# Designing a minibinder against ribosomal protein eS6

The target is eS6, a protein of the small ribosomal subunit, and the binder is a helical miniprotein of 78 residues.

Target sequence: MVEFKVVVNDIQSGKSYNIPVSGHHANSLIGKKINDEVDGIFVSLPGYKLIITGGTDKDGFPMRQDIPGSTRRRLLLSKGTGFKPKELGKRKKKSIRGNTINQEIVQVNMRVMKPGAKPIEEIIKSETKTEPKEASSSKEKKEEQ

Starting binder: SPMDEVLREIRRELRGMRDKRKIRRVLKRKLREYKKLDPNYDTLRFTRRIHDLIYDIYGDDEEVFRILNEVMNEVYAE

Structure prediction before any mutation:
């Protein structure tokens, strides 16, 4: 069974939301890449349009947009040290995850591209709505007698 | 429950229906009816349940799920 933790960043609210996605909902994300659009219905956010910004695999390696494929690869990188003389030919191998989601990813980062009509906080907090609006109308039954 | 009843009715009306325009009309009408019955319904729970219902009927049909996404947004905005 495929499971992802989807982290949705909403720049308008300045907040991030963690939404677990599993089963056939998660299968819709397999094969998608960084910068692909996702309909919000697949992450329980109806009406939203989201964009994949990145992700992290089961061993903590981040995805990179410029690396094709869905697997982890060791690449020679010539930058990223604090070493002031960046001499030619000085490179290190580092493990980097490709830009495509597969079953080895555990976290998918998304950003809101188009917001829906209902705020994300309202959607994920709607566990209990116990304040019926018709409660005030029952007050008047006592006064008929 | 009203959620159970609405989902049962949606499943019944969508059974055998493949015309995307008709699917949109049924979903919009039933969601409007449900919103009138329970304006503060549990959105997360309902979204997961109607998603599962659509999957049971249509599988991974991306167009039907796009229709669902759009219709739910339209009804929420009213």
């Amino acid at each position: 069974m495929v499971e992802f933790k989807v982290v949705v960043n909403d720049i308008q609210s300045g907040k991030s939301y963690n939404i677990p996605v599993s089963g056939h909902h998660a299968n819709s994300l397999i094969g998608k890449k960084i910068n692909d659009e996702v309909d919000g219905i697949f992450v329980s956010l109806p009406g939203y349009k989201l964009i994949i910004t990145g992700g992290t695999d089961k061993d903590g390696f981040p995805m990179r947009q410029d690396i094709p494929g869905s697997t982890r690869r060791r690449l020679l990188l010539s930058k990223g040290t604090g070493f002031k003389p960046k001499e030619l030919g000085k490179r290190k191998k580092k493990s980097i995850r490709g830009n495509t989601i597969n079953q080895e990813i555990v976290q998918v980062n998304m950003r809101v591209m188009k917001p829906g009509a209902k705020p994300i906080e309202e959607i994920i907090k709607s566990e209990t709505k116990t304040e019926p609006k018709e409660a005030s109308s029952s007050k008047e039954k006592k006064e008929e007698q | 429950s009203p959620m159970d009843e609405v989902l049962r009715e949606i499943r019944r009306e969508l059974r055998g229906m493949r015309d995307k325009r008709k699917i949109r009309r049924v979903l919009k009408r039933k969601l409007r009816e449900y919103k009138k019955l329970d304006p503060n319904y549990d959105t997360l729970r309902f979204t997961r349940r109607i998603h599962d219902l659509i999957y049971d009927i249509y599988g991974d049909d991306e167009e039907v799920f796009r229709i669902l996404n759009e219709v739910m947004n339209e009804v929420y905005a009213e």

The site on the target has a hydrophobic middle, formed by I41, F42 and P46, beside the exposed loop backbone of G47 and Y48. Around it lie H24 and H25, the charged D39 and K49, a loop carrying A117 and K118, and a helix carrying I123, S126 and E127. The binder meets this surface mainly with helices 3 and 4.

All structures and binding effects here are computed, and none has been measured. Each step alters the baseline, meaning the best design so far, and is compared with it.

## Step 1: F65E and N69H

With F65E and N69H in helix 4, computed binding goes down sharply. In the baseline, F65 rests on target I41 and F42, while N69 hydrogen-bonds to the target backbone at I41, G47 and Y48. The variant cannot be placed reliably, so its contacts are unknown and neither substitution can be singled out. Both are discarded.

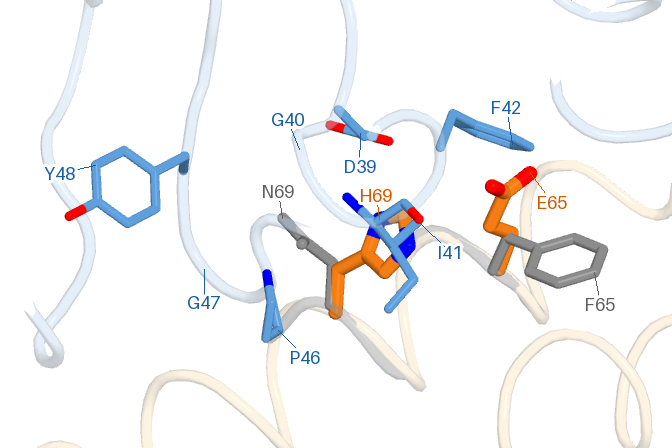
F65E and N69H overlaid on the baseline pose near target I41, F42 and G47, with old side chains gray, new ones orange and target residues blue. Here and below, any dashes link polar atoms that lie close in one sampled model; the text follows the consensus of the predictions, so the two can differ.

## Step 2: Y55S and Y76F

Y55S in helix 3 and Y76F in helix 4 are predicted to destabilize the complex greatly. Binder Y55 normally touches target H24, and Y76 lies against target P46 and K118. One substitution removes a ring and the other only a hydroxyl, but there is no dependable model to show which matters. Both tyrosines stay.

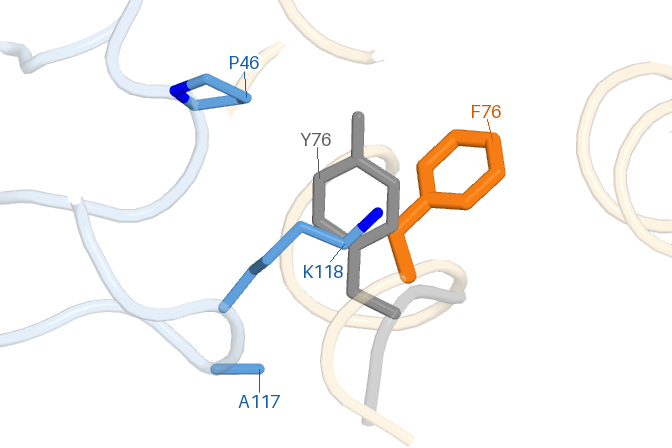
Y76F superimposed on the baseline pose beside target P46, A117 and K118.

## Step 3: T43I and L44M

The variant carrying T43I and L44M, both in helix 3, is predicted to bind better. I43 gives up threonine's hydrogen bond to target K118 but packs against target P46, K118, I123 and S126, keeping the backbone bond to S126. Where L44 touched only target I123, M44 also reaches target S44, I124 and E127. Binder R48 gains a salt bridge to that same E127.

Broader nonpolar packing probably explains the gain, though the credit belongs to the pair. Both enter the baseline.

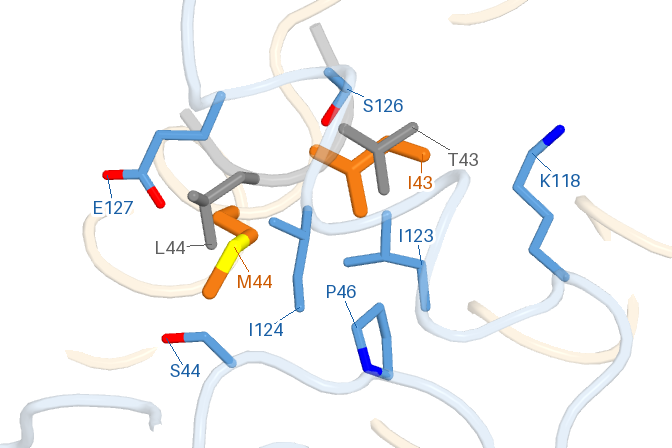
T43I and L44M among target S44, P46, K118, I123, I124 and E127.

## Step 4: D42S and F65K

Computed binding goes down when D42S, in the loop before helix 3, is combined with F65K. S42 forms a hydrogen bond to target E127, and K65 still touches target F42. Elsewhere, binder I43 loses its packing against target S126, as does Y76 against target K118. Lysine may be a poor partner for a hydrophobic surface, but its effect is not isolated. The baseline stands.

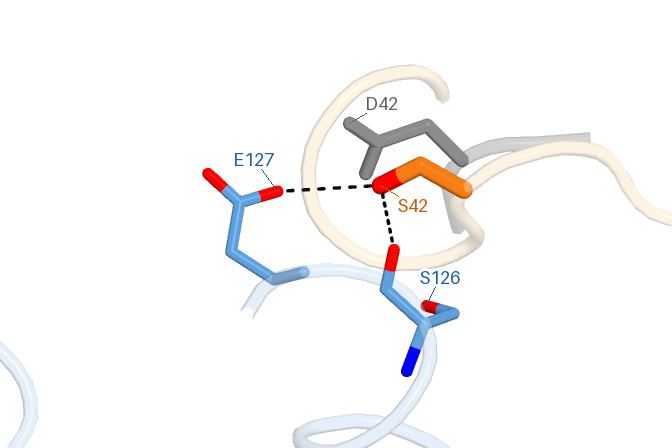
D42S next to target S126 and E127.

## Step 5: H51V

H51V, in helix 3, is predicted to stabilize the complex greatly. The histidine hydrogen-bonded to target H25 and lay against H25 and F42. Valine loses the bond, keeps both packing partners and adds target I41. This patch seems to suit a compact nonpolar group better than a polar ring, which is costly to remove from water. V51 is carried forward.

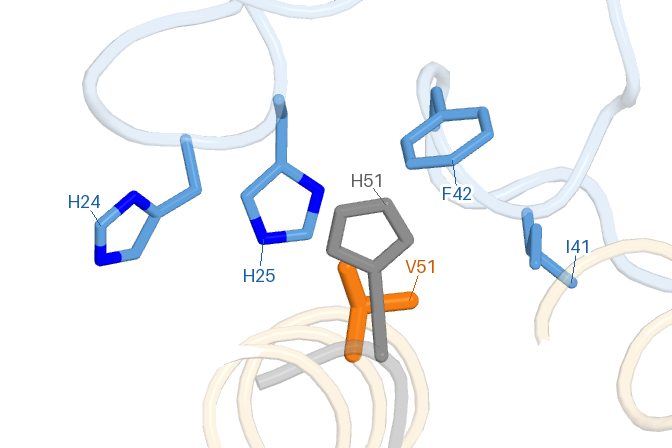
H51V facing target H24, H25, I41 and F42.

## Step 6: M44V and N69L

Together, M44V and N69L give a design predicted to bind far worse, and neither is kept. Its position on the target is uncertain, so only the old contacts offer clues. Valine is probably too short to span target S44, I123, I124 and E127 as methionine does. Leucine's side chain cannot make asparagine's hydrogen bonds to the target backbone at G47 and Y48.

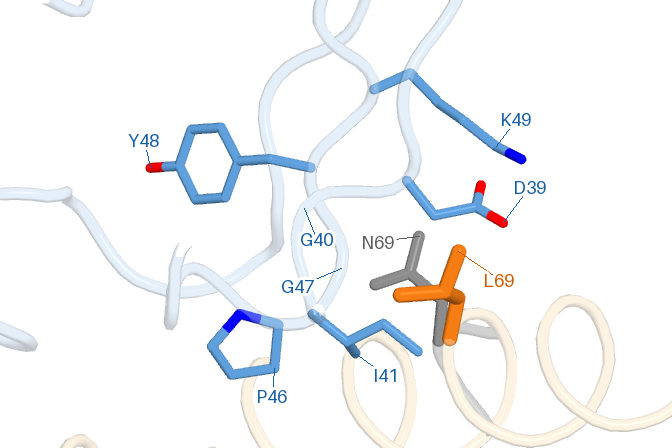
N69L laid onto the baseline pose near target I41, G47 and Y48.

## Step 7: I43N and D52Y

A large drop in computed binding follows I43N and D52Y in helix 3. N43 merely grazes target S126, giving up isoleucine's packing against target P46, K118 and I123. Y52 lies against target H24 and H25 but lacks aspartate's hydrogen bond to H25. Binder D42 also shifts from target E127 to a salt bridge with K118, which evidently does not compensate. The pair is dropped.

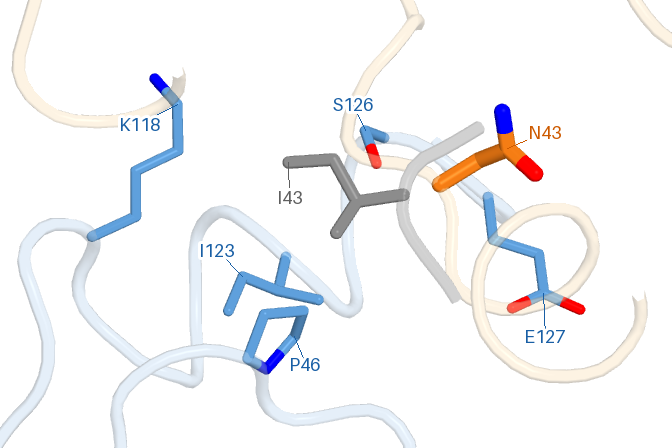
I43N with target P46, K118, I123 and S126.

## Step 8: I43Y and V51T

I43Y and V51T are predicted to destabilize the complex strongly, so the baseline is unchanged. Y43 retains target P46, K118 and I123 but loses S126, including the backbone bond. T51 touches target H25 alone, letting go of I41 and F42. Threonine is nearly valine's shape, so its polarity may be at fault, although the bulky tyrosine could matter as much.

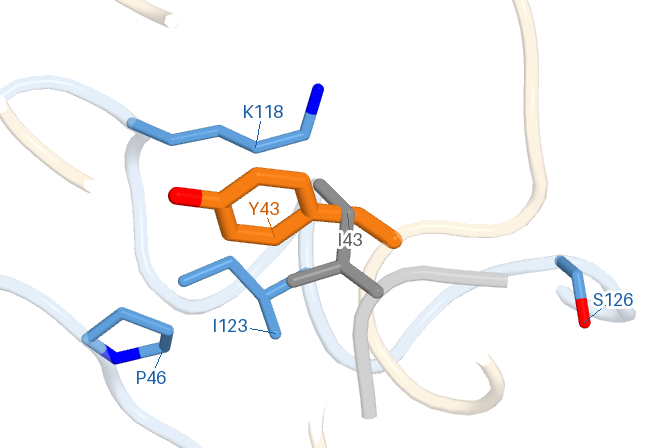
I43Y beside target P46, K118, I123 and S126.

## Step 9: V51M

With V51M, computed binding stays about level. Methionine covers the same target residues as valine, H25, I41 and F42. Binder F65 gains contact with target H25 while binder R48 loses it. Position 51 apparently accepts aliphatic side chains of different lengths, and valine remains in the baseline.

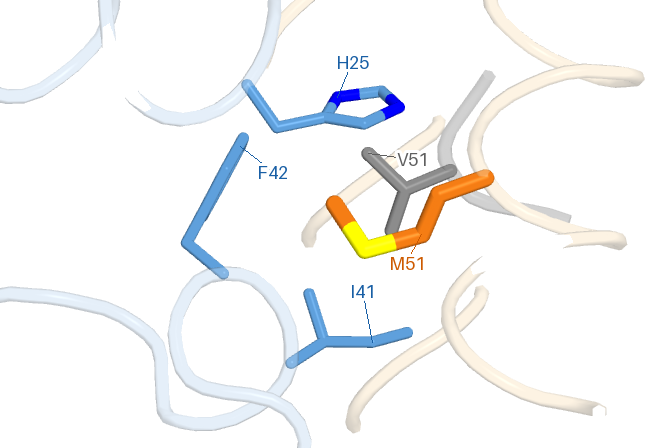
V51M against target H25, I41 and F42.

## Step 10: N69D

N69D alone makes computed binding go down steeply. Aspartate keeps a hydrogen bond to the target backbone at G47, loses the one at Y48, and puts a negative charge close to target D39. Binder N73 also loses touch with target G116.

Asparagine and aspartate are almost the same size, which points to chemistry as the cause: this spot seems to need a neutral amide that can donate hydrogen bonds. N69 is retained.

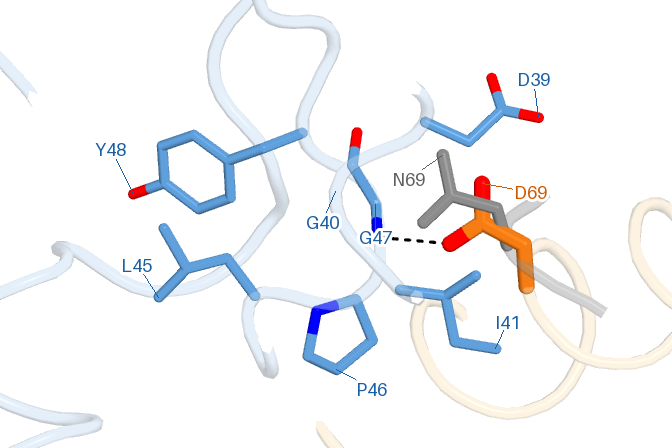
N69D near target D39, I41, G47 and Y48.

## Step 11: F65Q and N69D

Pairing F65Q with N69D yields a variant predicted to bind far worse. D69 now forms a salt bridge with target K49, but it remains near target D39 and still lacks the bond to Y48. Q65 keeps target F42 and loses I41. The added salt bridge does not appear to offset these costs, and both substitutions are set aside.

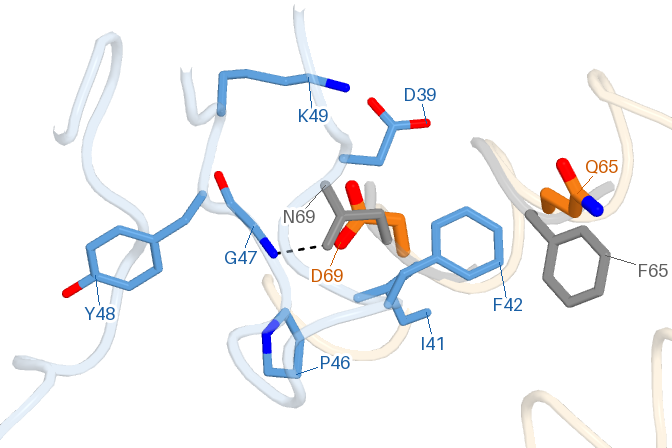
F65Q and N69D with target D39, I41, F42 and K49.

## Step 12: R48S

R48S, in helix 3, is predicted to destabilize the complex. Arginine links two sides of the site, leaning on target H25 and pairing with target E127. Serine preserves only the backbone hydrogen bond to H25, and binder D52 loses its own bond to that histidine. Length and positive charge probably both contribute, and R48 stays.

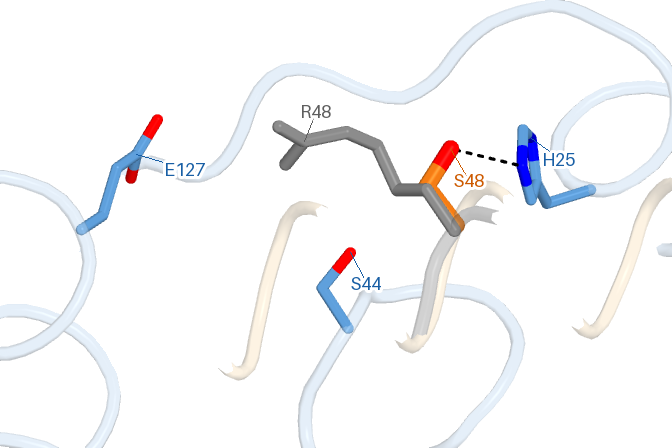
R48S with target H25, S44 and E127.

## Step 13: D4N and D42N

Computed binding goes up with D4N in helix 1 and D42N in the loop. N42 still rests against target E127, but without the aspartate's like charge. Relief of that repulsion is a plausible cause. Binder position 4 has no lasting target contact before or after, yet it could act through overall charge, and the two effects are not separated. Both join the baseline.

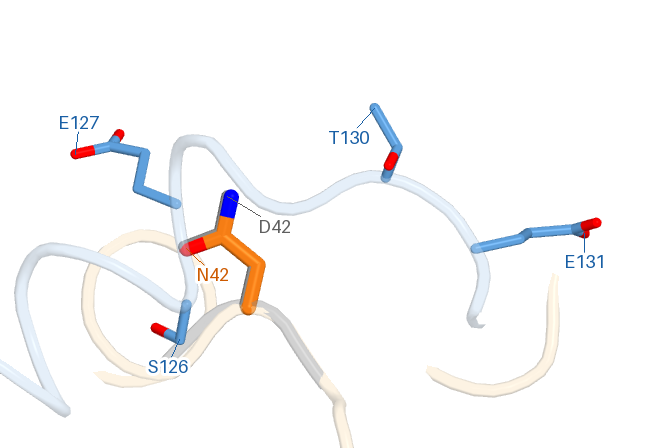
D42N near target S126, E127, T130 and E131.

## Step 14: Y55I

The Y55I variant is predicted to bind about as well as the baseline. Isoleucine touches target H24 just as tyrosine does, which suggests that this contact needs neither an aromatic ring nor a hydroxyl. With no clear gain, Y55 is kept.

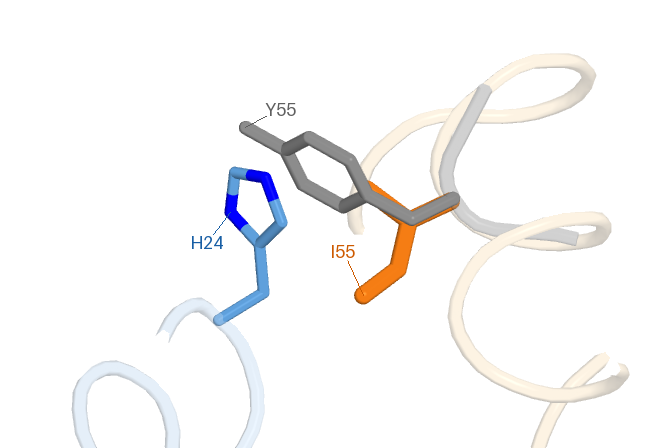
Y55I beside target H24.

## Step 15: R48A and N73I

R48A and N73I, in helices 3 and 4, are predicted to destabilize the complex severely and are rejected. No trustworthy arrangement of the two proteins emerges. Alanine cannot form arginine's salt bridge to target E127, and isoleucine's side chain cannot replace the hydrogen bond from N73 to the backbone of target A117. Either loss could contribute.

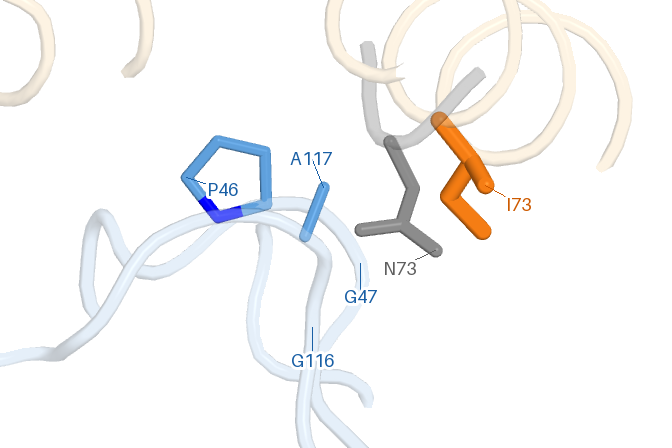
N73I with target P46, G47, G116 and A117.

## Step 16: R48A and F65D

The design with R48A and F65D is predicted to bind worse. A48 holds the backbone bond to target H25 but loses the packing there and the salt bridge to target E127. D65 touches target F42 but no longer I41. The baseline stands. Since this decline is milder than in step 15, which shares R48A, N73I probably did some of the damage there.

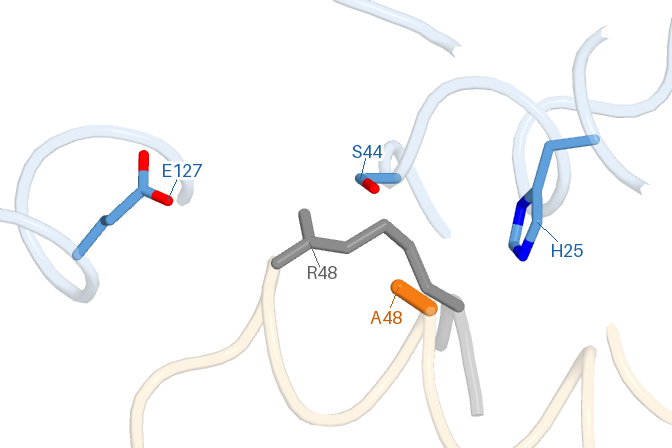
R48A near target H25, S44 and E127.

## Step 17: R48G and N73H

Under R48G and N73H, computed binding goes far down. G48 keeps only the backbone bond to target H25, and glycine may also loosen helix 3. H73 lies against target G47, G116 and A117 without asparagine's hydrogen bond to A117. Binder T47 also loses target P46, and D52 loses its bond to target H25. Neither substitution is adopted.

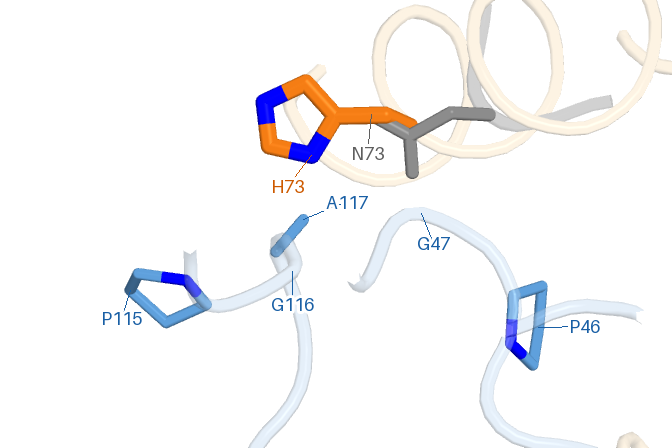
N73H alongside target G47, G116 and A117.

## Step 18: V51Y

V51Y is predicted to destabilize the complex by a wide margin. Tyrosine keeps target H25, I41 and F42 and even adds H24, but binder R48 and D52 both lose their hydrogen bonds to target H25. Methionine was tolerated here and histidine fared poorly, so the trouble may be a rigid, partly polar ring that disturbs its neighbors. Valine stays.

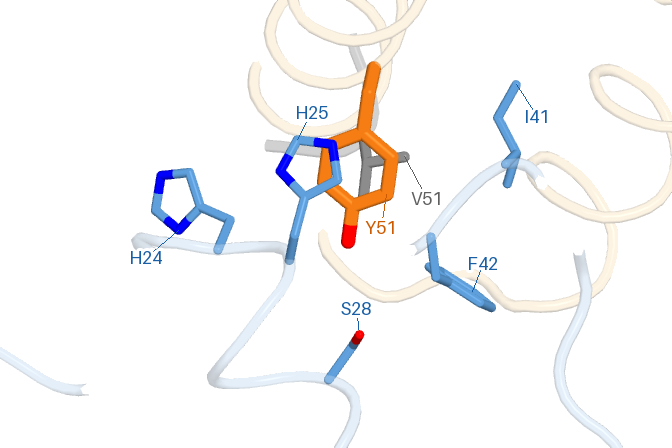
V51Y among target H24, H25, I41 and F42.

## Step 19: I43T and N69S

With I43T and N69S, the design is predicted to bind much worse. T43 regains its hydrogen bond to target K118 but gives up packing against target P46, K118 and S126. The short S69 bonds to target D39 instead of the backbone at G47 and Y48, and binder F65 loses target I41. Both substitutions plausibly contribute, and neither is carried forward.

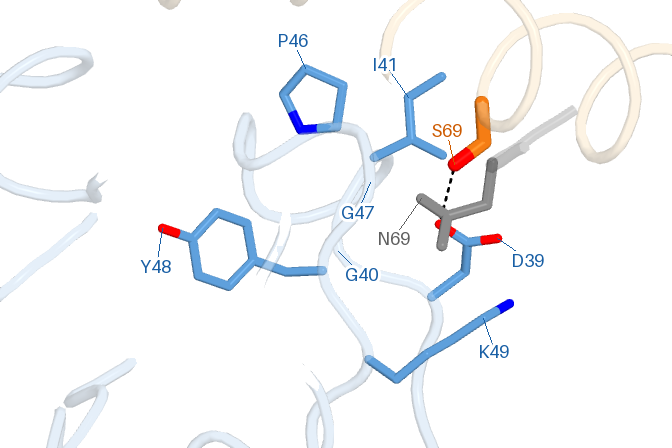
N69S near target D39, I41, G47 and Y48.

## The resulting design: D4N, D42N, T43I, L44M and H51V

The best design is the baseline set in step 13. It is predicted to bind far better than the starting binder, and its interface is modelled with confidence.

Final binder: SPMNEVLREIRRELRGMRDKRKIRRVLKRKLREYKKLDPNYNIMRFTRRIVDLIYDIYGDDEEVFRILNEVMNEVYAE

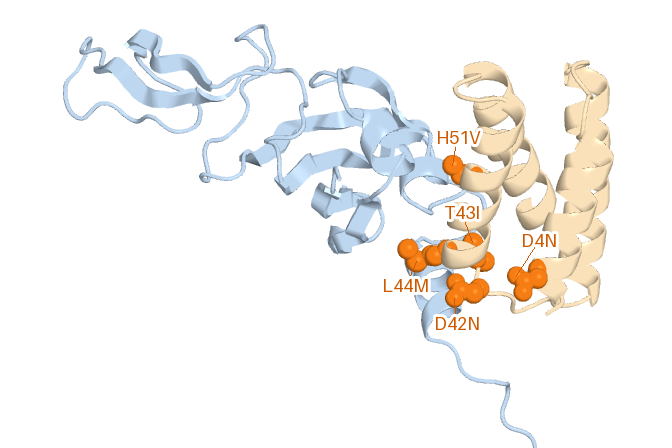
The whole final complex, with the target pale blue, the binder pale orange and side chains that differ from the start as orange spheres.

## What this target wants from a binder

On helix 3, the predictions favor aliphatic packing. The clearest case is binder position 51, where valine or methionine covers target H25, I41 and F42, while histidine and tyrosine do much worse. Binder I43 and M44 are favored as a pair against the surface around target I123. Position 55 accepts either tyrosine or isoleucine.

The favored polar contacts are specific. Binder N69 offers a neutral amide to the target backbone at G47 and Y48, and binder R48 reaches both target H25 and E127. Evidence from paired substitutions is less certain, but it supports N73 against the backbone of target A117, F65 against target I41 and F42, and a neutral asparagine at binder position 42.

The predictions argue against placing negative charge near target D39, and probably near E127. They also disfavor shortening binder R48 and, more tentatively, putting polar side chains at binder positions 43 and 65. An added hydrogen bond or salt bridge is not enough to recommend a substitution when it costs hydrophobic packing or an existing bond to the target's backbone.